# Shaping a minibinder for a NifU domain protein

The target is a NifU N-terminal domain-containing protein from Nevskiaceae, of a family associated with iron-sulfur cluster assembly.

Target sequence: MSAPNAYGYPGPIWARFSAPTHVGDLDRPQGRLLLVEVGSPSAKSLLRLQLDLVDGGVAAARFKAYGCPTTIAVGEWLAAWLEHNTVARWPDLHAMQIREALEIPDDRAHCALMGEDAVRALHQQVAA

Its binding site is an exposed strand edge flanked by hydrophobic and positively charged side chains. A 69-residue minibinder pairs its second strand with that edge and lays its first helix alongside.

Starting binder: MKKSLIEKLLEFLKSFLGLSSESKLFKKIKKKILENAEEVEEKLKNGEPVMIKVEDENGVPIFLAIEPQ

This is the structural model for those sequences.
């Protein structure tokens, strides 16, 4: 009954928001469990990421989110990106890459910055 | 069954959002979950993401993408 993308979001955002495949938790990690939260409920933009780090690679990543469809799409994109990129590549990820991949408009650019902040925080946990 | 899975989801949401049971936001979310309890419970059983739509104080939709653990 409801039309797809009734809110007029860019296709890459809508595809990930409407059918995410990385929502959830990691129950039994094989290696080192890393967890980060960025944003806040009061900002109406909260992203929580978990990943299973095995020998410098990500065996699985999952997220939970509270926010607009762009926030959710960033979580989904980033979880998938982490599963295909080793820790050595994490400093290369910048908000502009996320903005370009998801076609995030200027008024939602803070969602891409949240994604960058999440990876930076995860990288700091690995270095510690 | 319905109560157990949904109770776990509600407990997670309080922790995730930092809300008390008396919070207006939590009550809105709980109402949405209970109104759609069969669908929510089926998704939880199947390991599928649960998507919950609520509105802020200005009527702007905000979404939760979650699964209980």
């Amino acid at each position: 009954m409801s039309a797809p993308n009734a809110y007029g979001y860019p296709g890459p955002i809508w595809a990930r928001f409407s059918a995410p495949t990385h929502v959830g938790d990691l129950d039994r990690p094989q290696g080192r469990l890393l967890l980060v939260e960025v944003g806040s409920p009061s900002a109406k933009s909260l992203l929580r990421l978990q990943l299973d780090l095995v020998d410098g690679g990500v065996a699985a990543a999952r997220f939970k989110a509270y926010g607009c469809p762009t926030t959710i799409a960033v979580g989904e994109w980033l979880a998938a990106w982490l599963e295909h990129n080793t820790v050595a590549r994490w400093p290369d990820l910048h908000a502009m890459q996320i903005r370009e991949a998801l076609e995030i408009p200027d008024d939602r650019a803070h969602c891409a910055l949240m994604g960058e902040d999440a990876v930076r925080a995860l990288h700091q946990q690995v270095a510690a | 069954m319905k109560k157990s899975l949904i109770e776990k989801l509600l407990e997670f949401l309080k922790s995730f959002l930092g809300l008390s049971s008396e919070s207006k936001l939590f009550k809105k979310i709980k109402k949405k979950i209970l109104e759609n309890a069969e669908e929510v419970e089926e998704k939880l059983k199947n390991g599928e993401p649960v998507m919950i739509k609520v509105e802020d104080e200005n009527g702007v939709p905000i979404f939760l993408a979650i699964e209980p653990q």

Every structure and binding outcome here is computed; none is measured. Each design edits the template, the best binder so far. Residues belong to the binder unless marked as the target's.

## Design 1: glutamate in place of Ser15, valine in place of Ala65

Problem: Ser15, in the first helix, has no steady partner. Ala65, in the second strand, touches target Val23 and Ile72 and shares a backbone hydrogen bond with target Ala65. Are these edits neutral for binding?

Solution: No, they are predicted to help, and this becomes the template. Glu15 forms a salt bridge with target Arg48 and Val65 keeps alanine's contacts, though Glu67 loses a hydrogen bond to target Lys64. Either the charge pairing or valine's preference for strands could explain the gain.

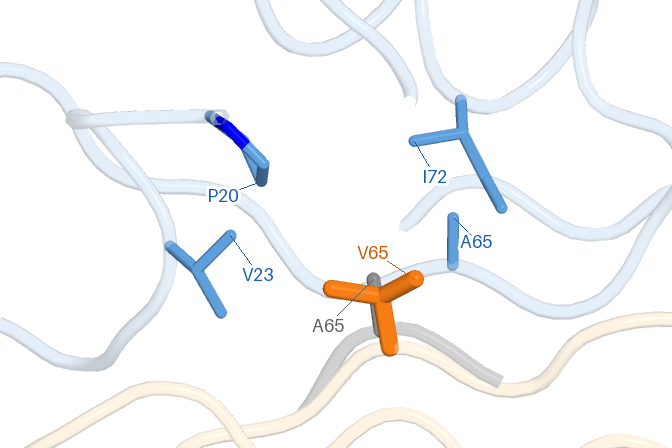
Valine (orange) in place of Ala65 (gray), with target Val23, Ala65 and Ile72 (blue). Dashes in these pictures mark polar contacts in a single prediction; a bond that most other predictions lack is treated as absent in the text.

## Design 2: methionine in place of Phe16, phenylalanine in place of Met51

Problem: Helical Phe16 rests against target Leu46, Arg48, Lys64 and Ala65; Met51, in the first strand, meets target Phe17. Suppose both edits were present. Would this be a poorer binder?

Solution: Yes, a far poorer one in prediction, with no reliable placement on the target. Flexible methionine may not replace a broad ring at 16, or phenylalanine may crowd position 51.

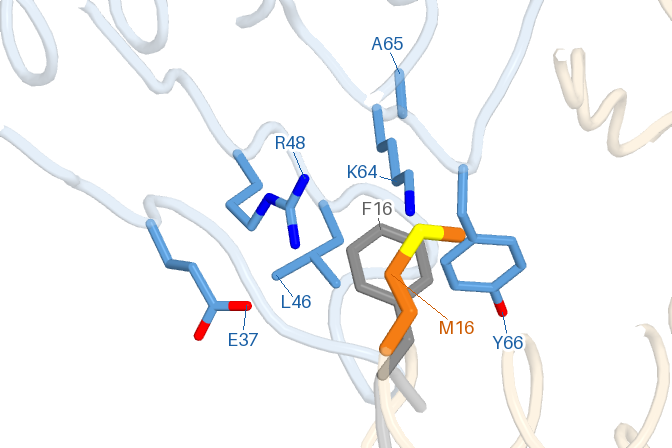
Methionine in place of Phe16, with target Leu46, Arg48 and Lys64.

## Design 3: tryptophan in place of Glu15, isoleucine in place of Lys53

Problem: Glu15 pairs with target Arg48, and Lys53, in the first strand, hydrogen-bonds to target Tyr7. Would this variant bind less well than the template?

Solution: Yes, it is expected to bind much less well, and its position is uncertain. Neither hydrophobic replacement can reproduce the original polar interaction, which may explain the loss.

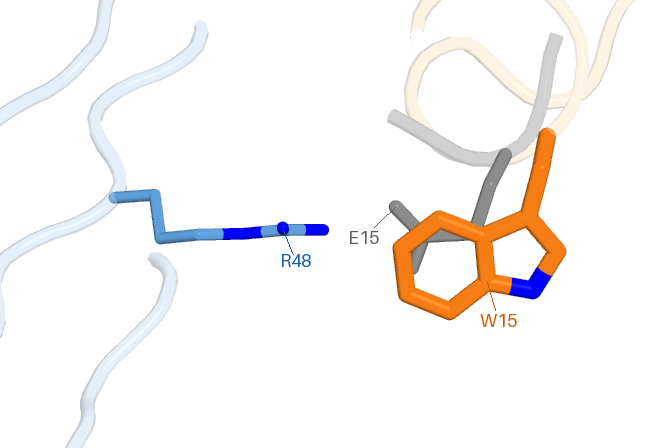
Tryptophan in place of Glu15, overlaid on the template's pose beside target Arg48.

## Design 4: valine in place of Ile62, aspartate in place of Glu67

Problem: Ile62, in the second strand, contacts target Lys44, Tyr66 and Gly67; loop residue Glu67 touches target Val23. Is this variant worse at binding?

Solution: No, it is predicted to be about equivalent, and the template stays. Val62 keeps the same partners, while Asp67 shifts to target Gly24. Isoleucine's extra carbon seems dispensable.

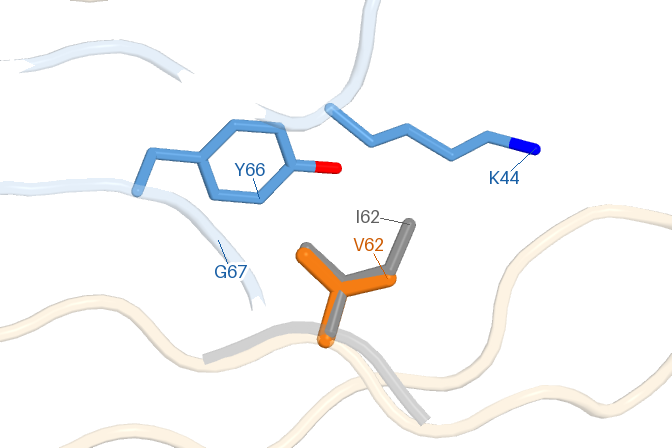
Valine in place of Ile62, with target Lys44, Tyr66 and Gly67.

## Design 5: tyrosine in place of Ile66, glutamine in place of Glu67

Problem: Ile66, in the second strand, lies against target Lys64, and Glu67 against target Val23. Is this a neutral change?

Solution: No, the predicted benefit is large, and both edits carry forward. Tyr66 stays on target Lys64, while Gln67 keeps touching target Val23 and hydrogen-bonds to its backbone. Phe16 also reaches target Glu37, though Glu15 now sits near that like charge. Glutamine's amide can donate a hydrogen bond where charged glutamate cannot, and tyrosine offers lysine a broad face; either may contribute.

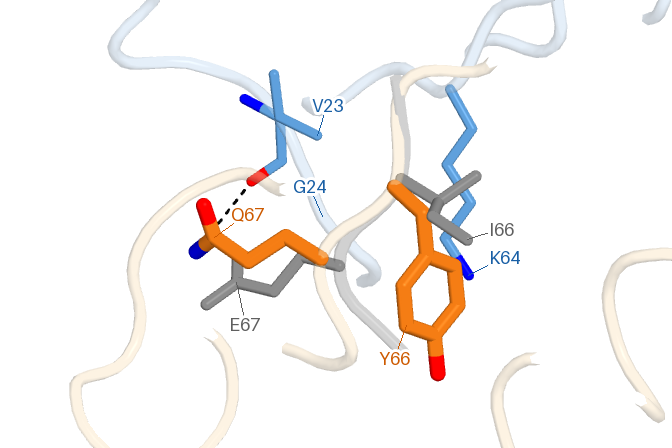
Tyrosine in place of Ile66 and glutamine in place of Glu67, with target Val23, Gly24 and Lys64.

## Design 6: isoleucine in place of Pro49, proline in place of Leu64

Problem: Loop residue Pro49 touches target Val23, and Leu64, in the second strand, touches target Tyr66. With both replaced, would binding suffer?

Solution: Yes, severely, according to the prediction, which finds no convincing complex. Proline lacks a backbone amide hydrogen and plausibly distorts the pairing strand, although losing rigidity at 49 could also matter.

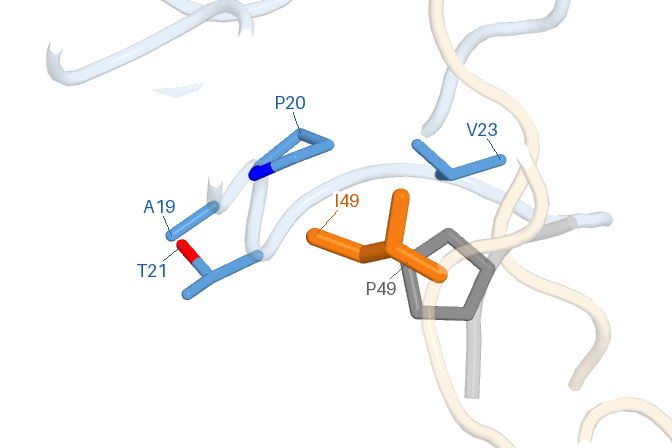
Isoleucine in place of Pro49, overlaid on the template's pose near target Pro20 and Val23.

## Design 7: alanine in place of Leu17, serine in place of Lys53

Problem: Helical Leu17 nestles against target Pro41 and Tyr66, while Lys53 now only grazes target Tyr7. Would this variant bind less well?

Solution: Yes, modelled binding is far weaker, with no dependable arrangement. Alanine probably leaves a hydrophobic gap, though serine's share cannot be separated.

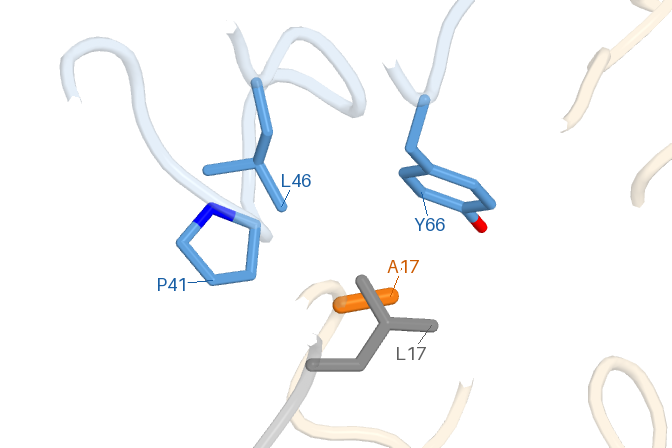
Alanine in place of Leu17, with target Pro41, Leu46 and Tyr66.

## Design 8: serine in place of Phe12, glutamate in place of Phe16

Problem: Both helix rings touch target Lys64, and Phe16 also covers target Glu37, Leu46, Arg48 and Ala65. Is this variant a worse binder?

Solution: Yes, it is predicted to be far worse and cannot be placed with confidence. Nearby positive charges might seem to invite glutamate, but lysine and arginine also have long nonpolar stems, which apparently favor aromatic cover here.

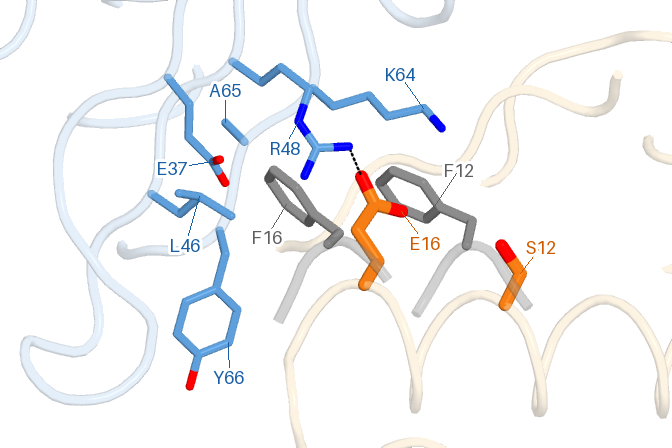
Serine in place of Phe12 and glutamate in place of Phe16, with target Leu46, Arg48 and Lys64.

## Design 9: glutamine in place of Glu15, leucine in place of Ile62

Problem: Glu15 bridges to target Arg48; Ile62 sits against target Lys44, Tyr66 and Gly67. Are these edits neutral?

Solution: No, they are computed to be highly detrimental. Gln15 has no steady partner, and Leu62 merely brushes target Gly67. Phe16 loses target Glu37 and Lys64, and Leu17 loses target Pro41. Removing a charge and moving a side chain's branch point may together loosen helix and strand.

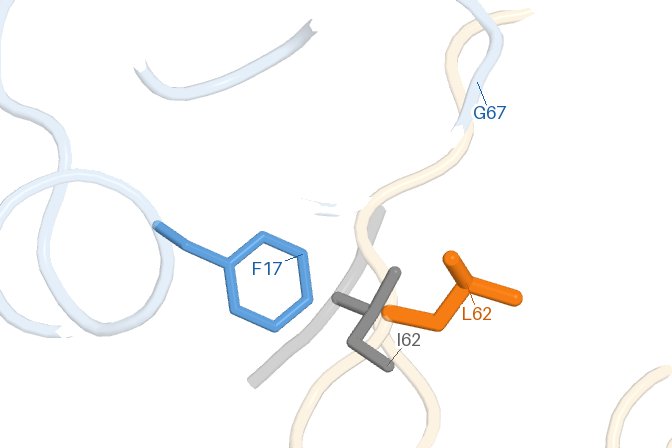
Leucine in place of Ile62, with the template overlaid on the new pose near target Phe17 and Gly67.

## Design 10: aspartate in place of Glu57, tyrosine in place of Leu64

Problem: Loop residue Glu57 forms a salt bridge with target Lys44, and Leu64 meets target Tyr66. Suppose both change. Would the binder be poorer?

Solution: Yes, much poorer in prediction, and no trustworthy complex emerges. The shorter acid may struggle to reach the lysine, or tyrosine may fit badly at 64.

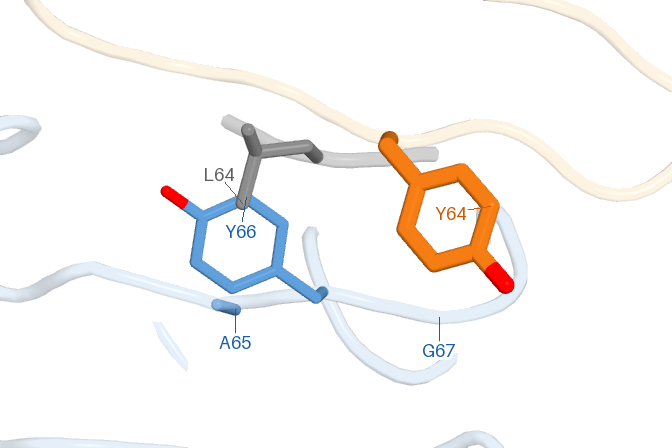
Tyrosine in place of Leu64, with target Ala65, Tyr66 and Gly67.

## Design 11: isoleucine in place of Phe16, phenylalanine in place of Leu64

Problem: Phe16 covers the patch around target Leu46, and Leu64 adjoins target Tyr66. Would this variant bind less well?

Solution: Yes, predicted binding falls sharply, leaving the interface unresolved. Both positions remain hydrophobic, so shape probably matters at one or both.

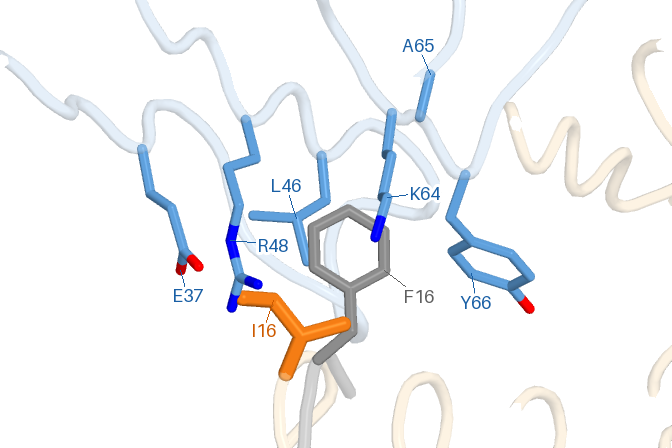
Isoleucine in place of Phe16, overlaid on the template's pose near target Leu46, Arg48 and Lys64.

## Design 12: glutamate in place of Lys8, phenylalanine in place of Ile29

Problem: Lys8, in the first helix, makes no steady contact; Ile29, in the second, scarcely reaches target Tyr66. Is this variant worse than the template?

Solution: No, it is predicted to bind better and becomes the template. Phe29 settles against target Tyr66 as Leu64 loses its hold there. The larger ring plausibly covers that tyrosine better, though Glu8, still without a steady target partner, could help indirectly.

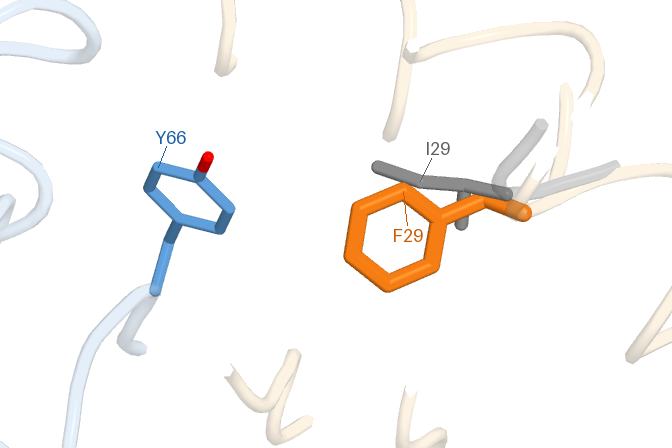
Phenylalanine in place of Ile29, with target Tyr66.

## Design 13: tyrosine in place of both Pro49 and Leu64

Problem: Pro49 contacts target Val23, while Leu64 now only skims target Ala65 and Tyr66. Is replacing them neutral?

Solution: No, it is predicted to be detrimental. Tyr49 adds target Pro20, and Phe12 and Met51 gain contacts, but Tyr64 hardly meets target Ala65. Glu15 loses its salt bridge and Leu17 loses target Pro41; these helix losses may outweigh the additions.

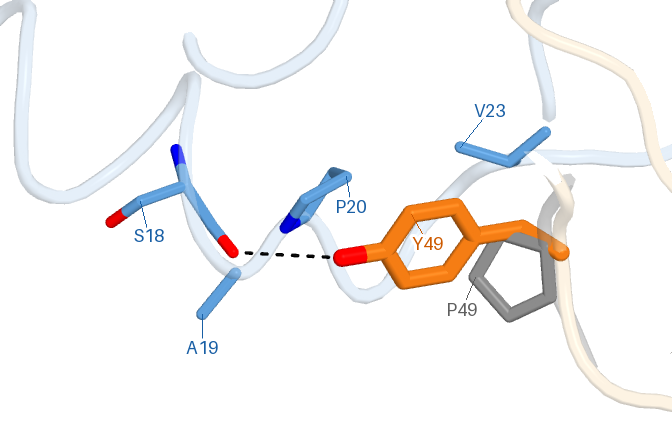
Tyrosine in place of Pro49, with target Pro20 and Val23.

## Design 14: isoleucine in place of Leu13, glutamate in place of Lys53

Problem: Helical Leu13 has no steady target contact, and Lys53 grazes target Tyr7. With both edits present, would the binder be poorer?

Solution: No, it is modelled as a better one, and both edits carry forward. Ile13 remains without steady contact and Glu53 just brushes target Ser2, so their own contacts do not explain the gain. Elsewhere, Phe63 gains target Cys68 and Glu15 no longer crowds target Glu37, suggesting an indirect effect.

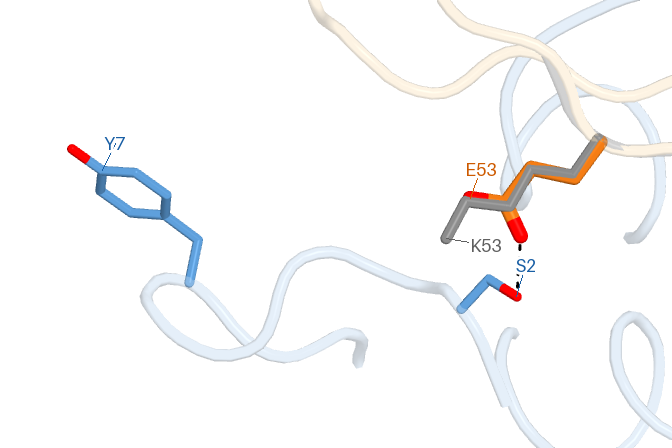
Glutamate in place of Lys53, with target Ser2 and Tyr7.

## Design 15: glutamate in place of both Asp56 and Val65

Problem: Asp56, in the first strand, bridges to target Lys44; Val65 touches target Val23, Ala65 and Ile72. Would this variant bind less well?

Solution: Yes, far less well in prediction. Glu56 leaves target Lys44, though Glu55 takes over the bridge. Glu65 keeps the backbone bond but puts charge against hydrophobic target Val23 and Ile72, a likely cost. Leu25 also loses target Tyr66, and Phe63 loses target Cys68.

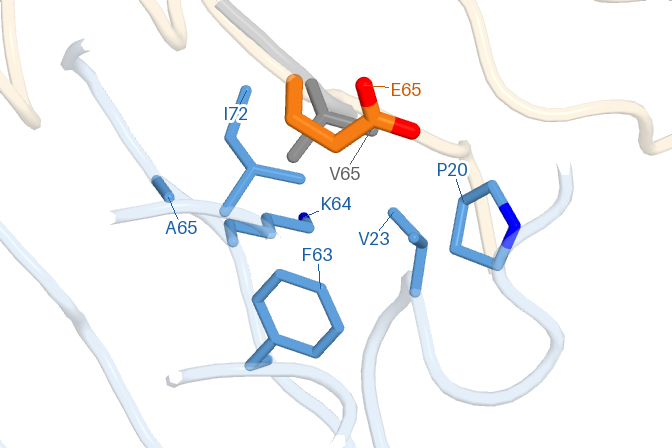
Glutamate in place of Val65, with target Val23, Ala65 and Ile72.

## Design 16: threonine in place of Met51, valine in place of Ile62

Problem: Met51 meets target Phe17 and Ile72; Ile62 meets target Lys44, Tyr66 and Gly67. Is this variant worse at binding?

Solution: No, computed binding is about the same, and the template stays. Thr51 only grazes target Phe17, Val62 gives up target Gly67, and Leu25 loses target Tyr66. Methionine's packing appears nonessential, and valine again seems adequate.

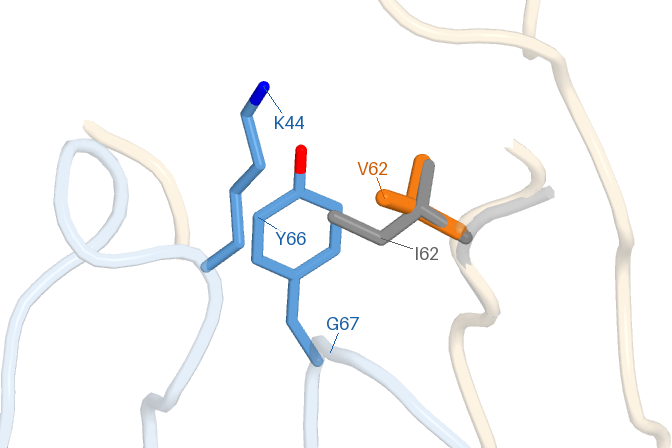
Valine in place of Ile62, beside target Lys44, Tyr66 and Gly67.

## Design 17: asparagine in place of Ile62, arginine in place of Gln69

Problem: Ile62 lies against target Lys44, Tyr66 and Gly67, while terminal Gln69 skims the target loop around Asp25. Are these edits neutral?

Solution: No, they are expected to weaken binding. Asn62 keeps the same neighbors, and Arg69 scarcely reaches target Asp25 and Asp27, forming no salt bridge. Leu64 regains target Tyr66 as Leu25 loses it. A polar amide probably suits position 62 less than a branched hydrocarbon does.

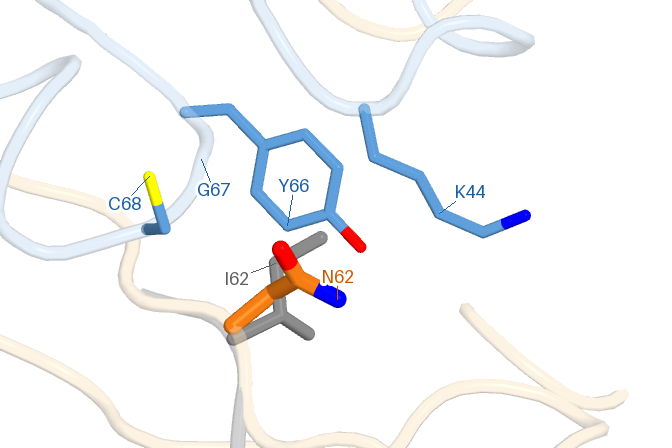
Asparagine in place of Ile62, with target Lys44, Tyr66 and Gly67.

## What this target wants

Design 14 is the best overall, combining its edits with those of designs 1, 5 and 12. It is predicted to bind far better than the starting binder, with a confidently modelled interface.

Final binder: MKKSLIEELLEFIKEFLGLSSESKLFKKFKKKILENAEEVEEKLKNGEPVMIEVEDENGVPIFLVYQPQ

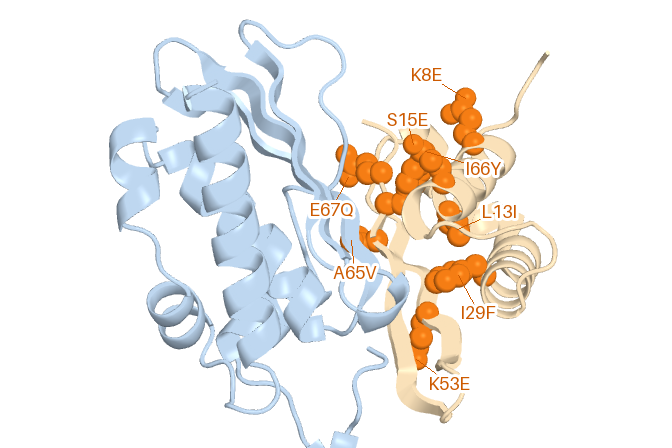
The final complex, with the target pale blue, the binder pale orange and the changed side chains as orange spheres.

Because edits come in pairs, preferences at single positions are inferences. The predictions favor a strand whose Phe63 and Val65 hydrogen-bond to the backbone of target Gly67 and Ala65 while covering target Ile72. Position 62 suits a hydrophobic residue branched near the backbone, isoleucine or valine. Tyr66 lies on target Lys64, and Gln67 bonds to the backbone of target Val23.

From the helices, they favor aromatic Phe12 and Phe16 against target Lys64, with Leu17, Leu25 and Phe29 around target Tyr66. Acids belong where they meet a positive partner: Glu15 with target Arg48, and Asp56 and Glu57 with target Lys44.

They argue against losing the ring at 16 or the acid at 15, shrinking Leu17, and placing leucine or asparagine at 62, proline or aromatics at 64, or a negative charge at 65.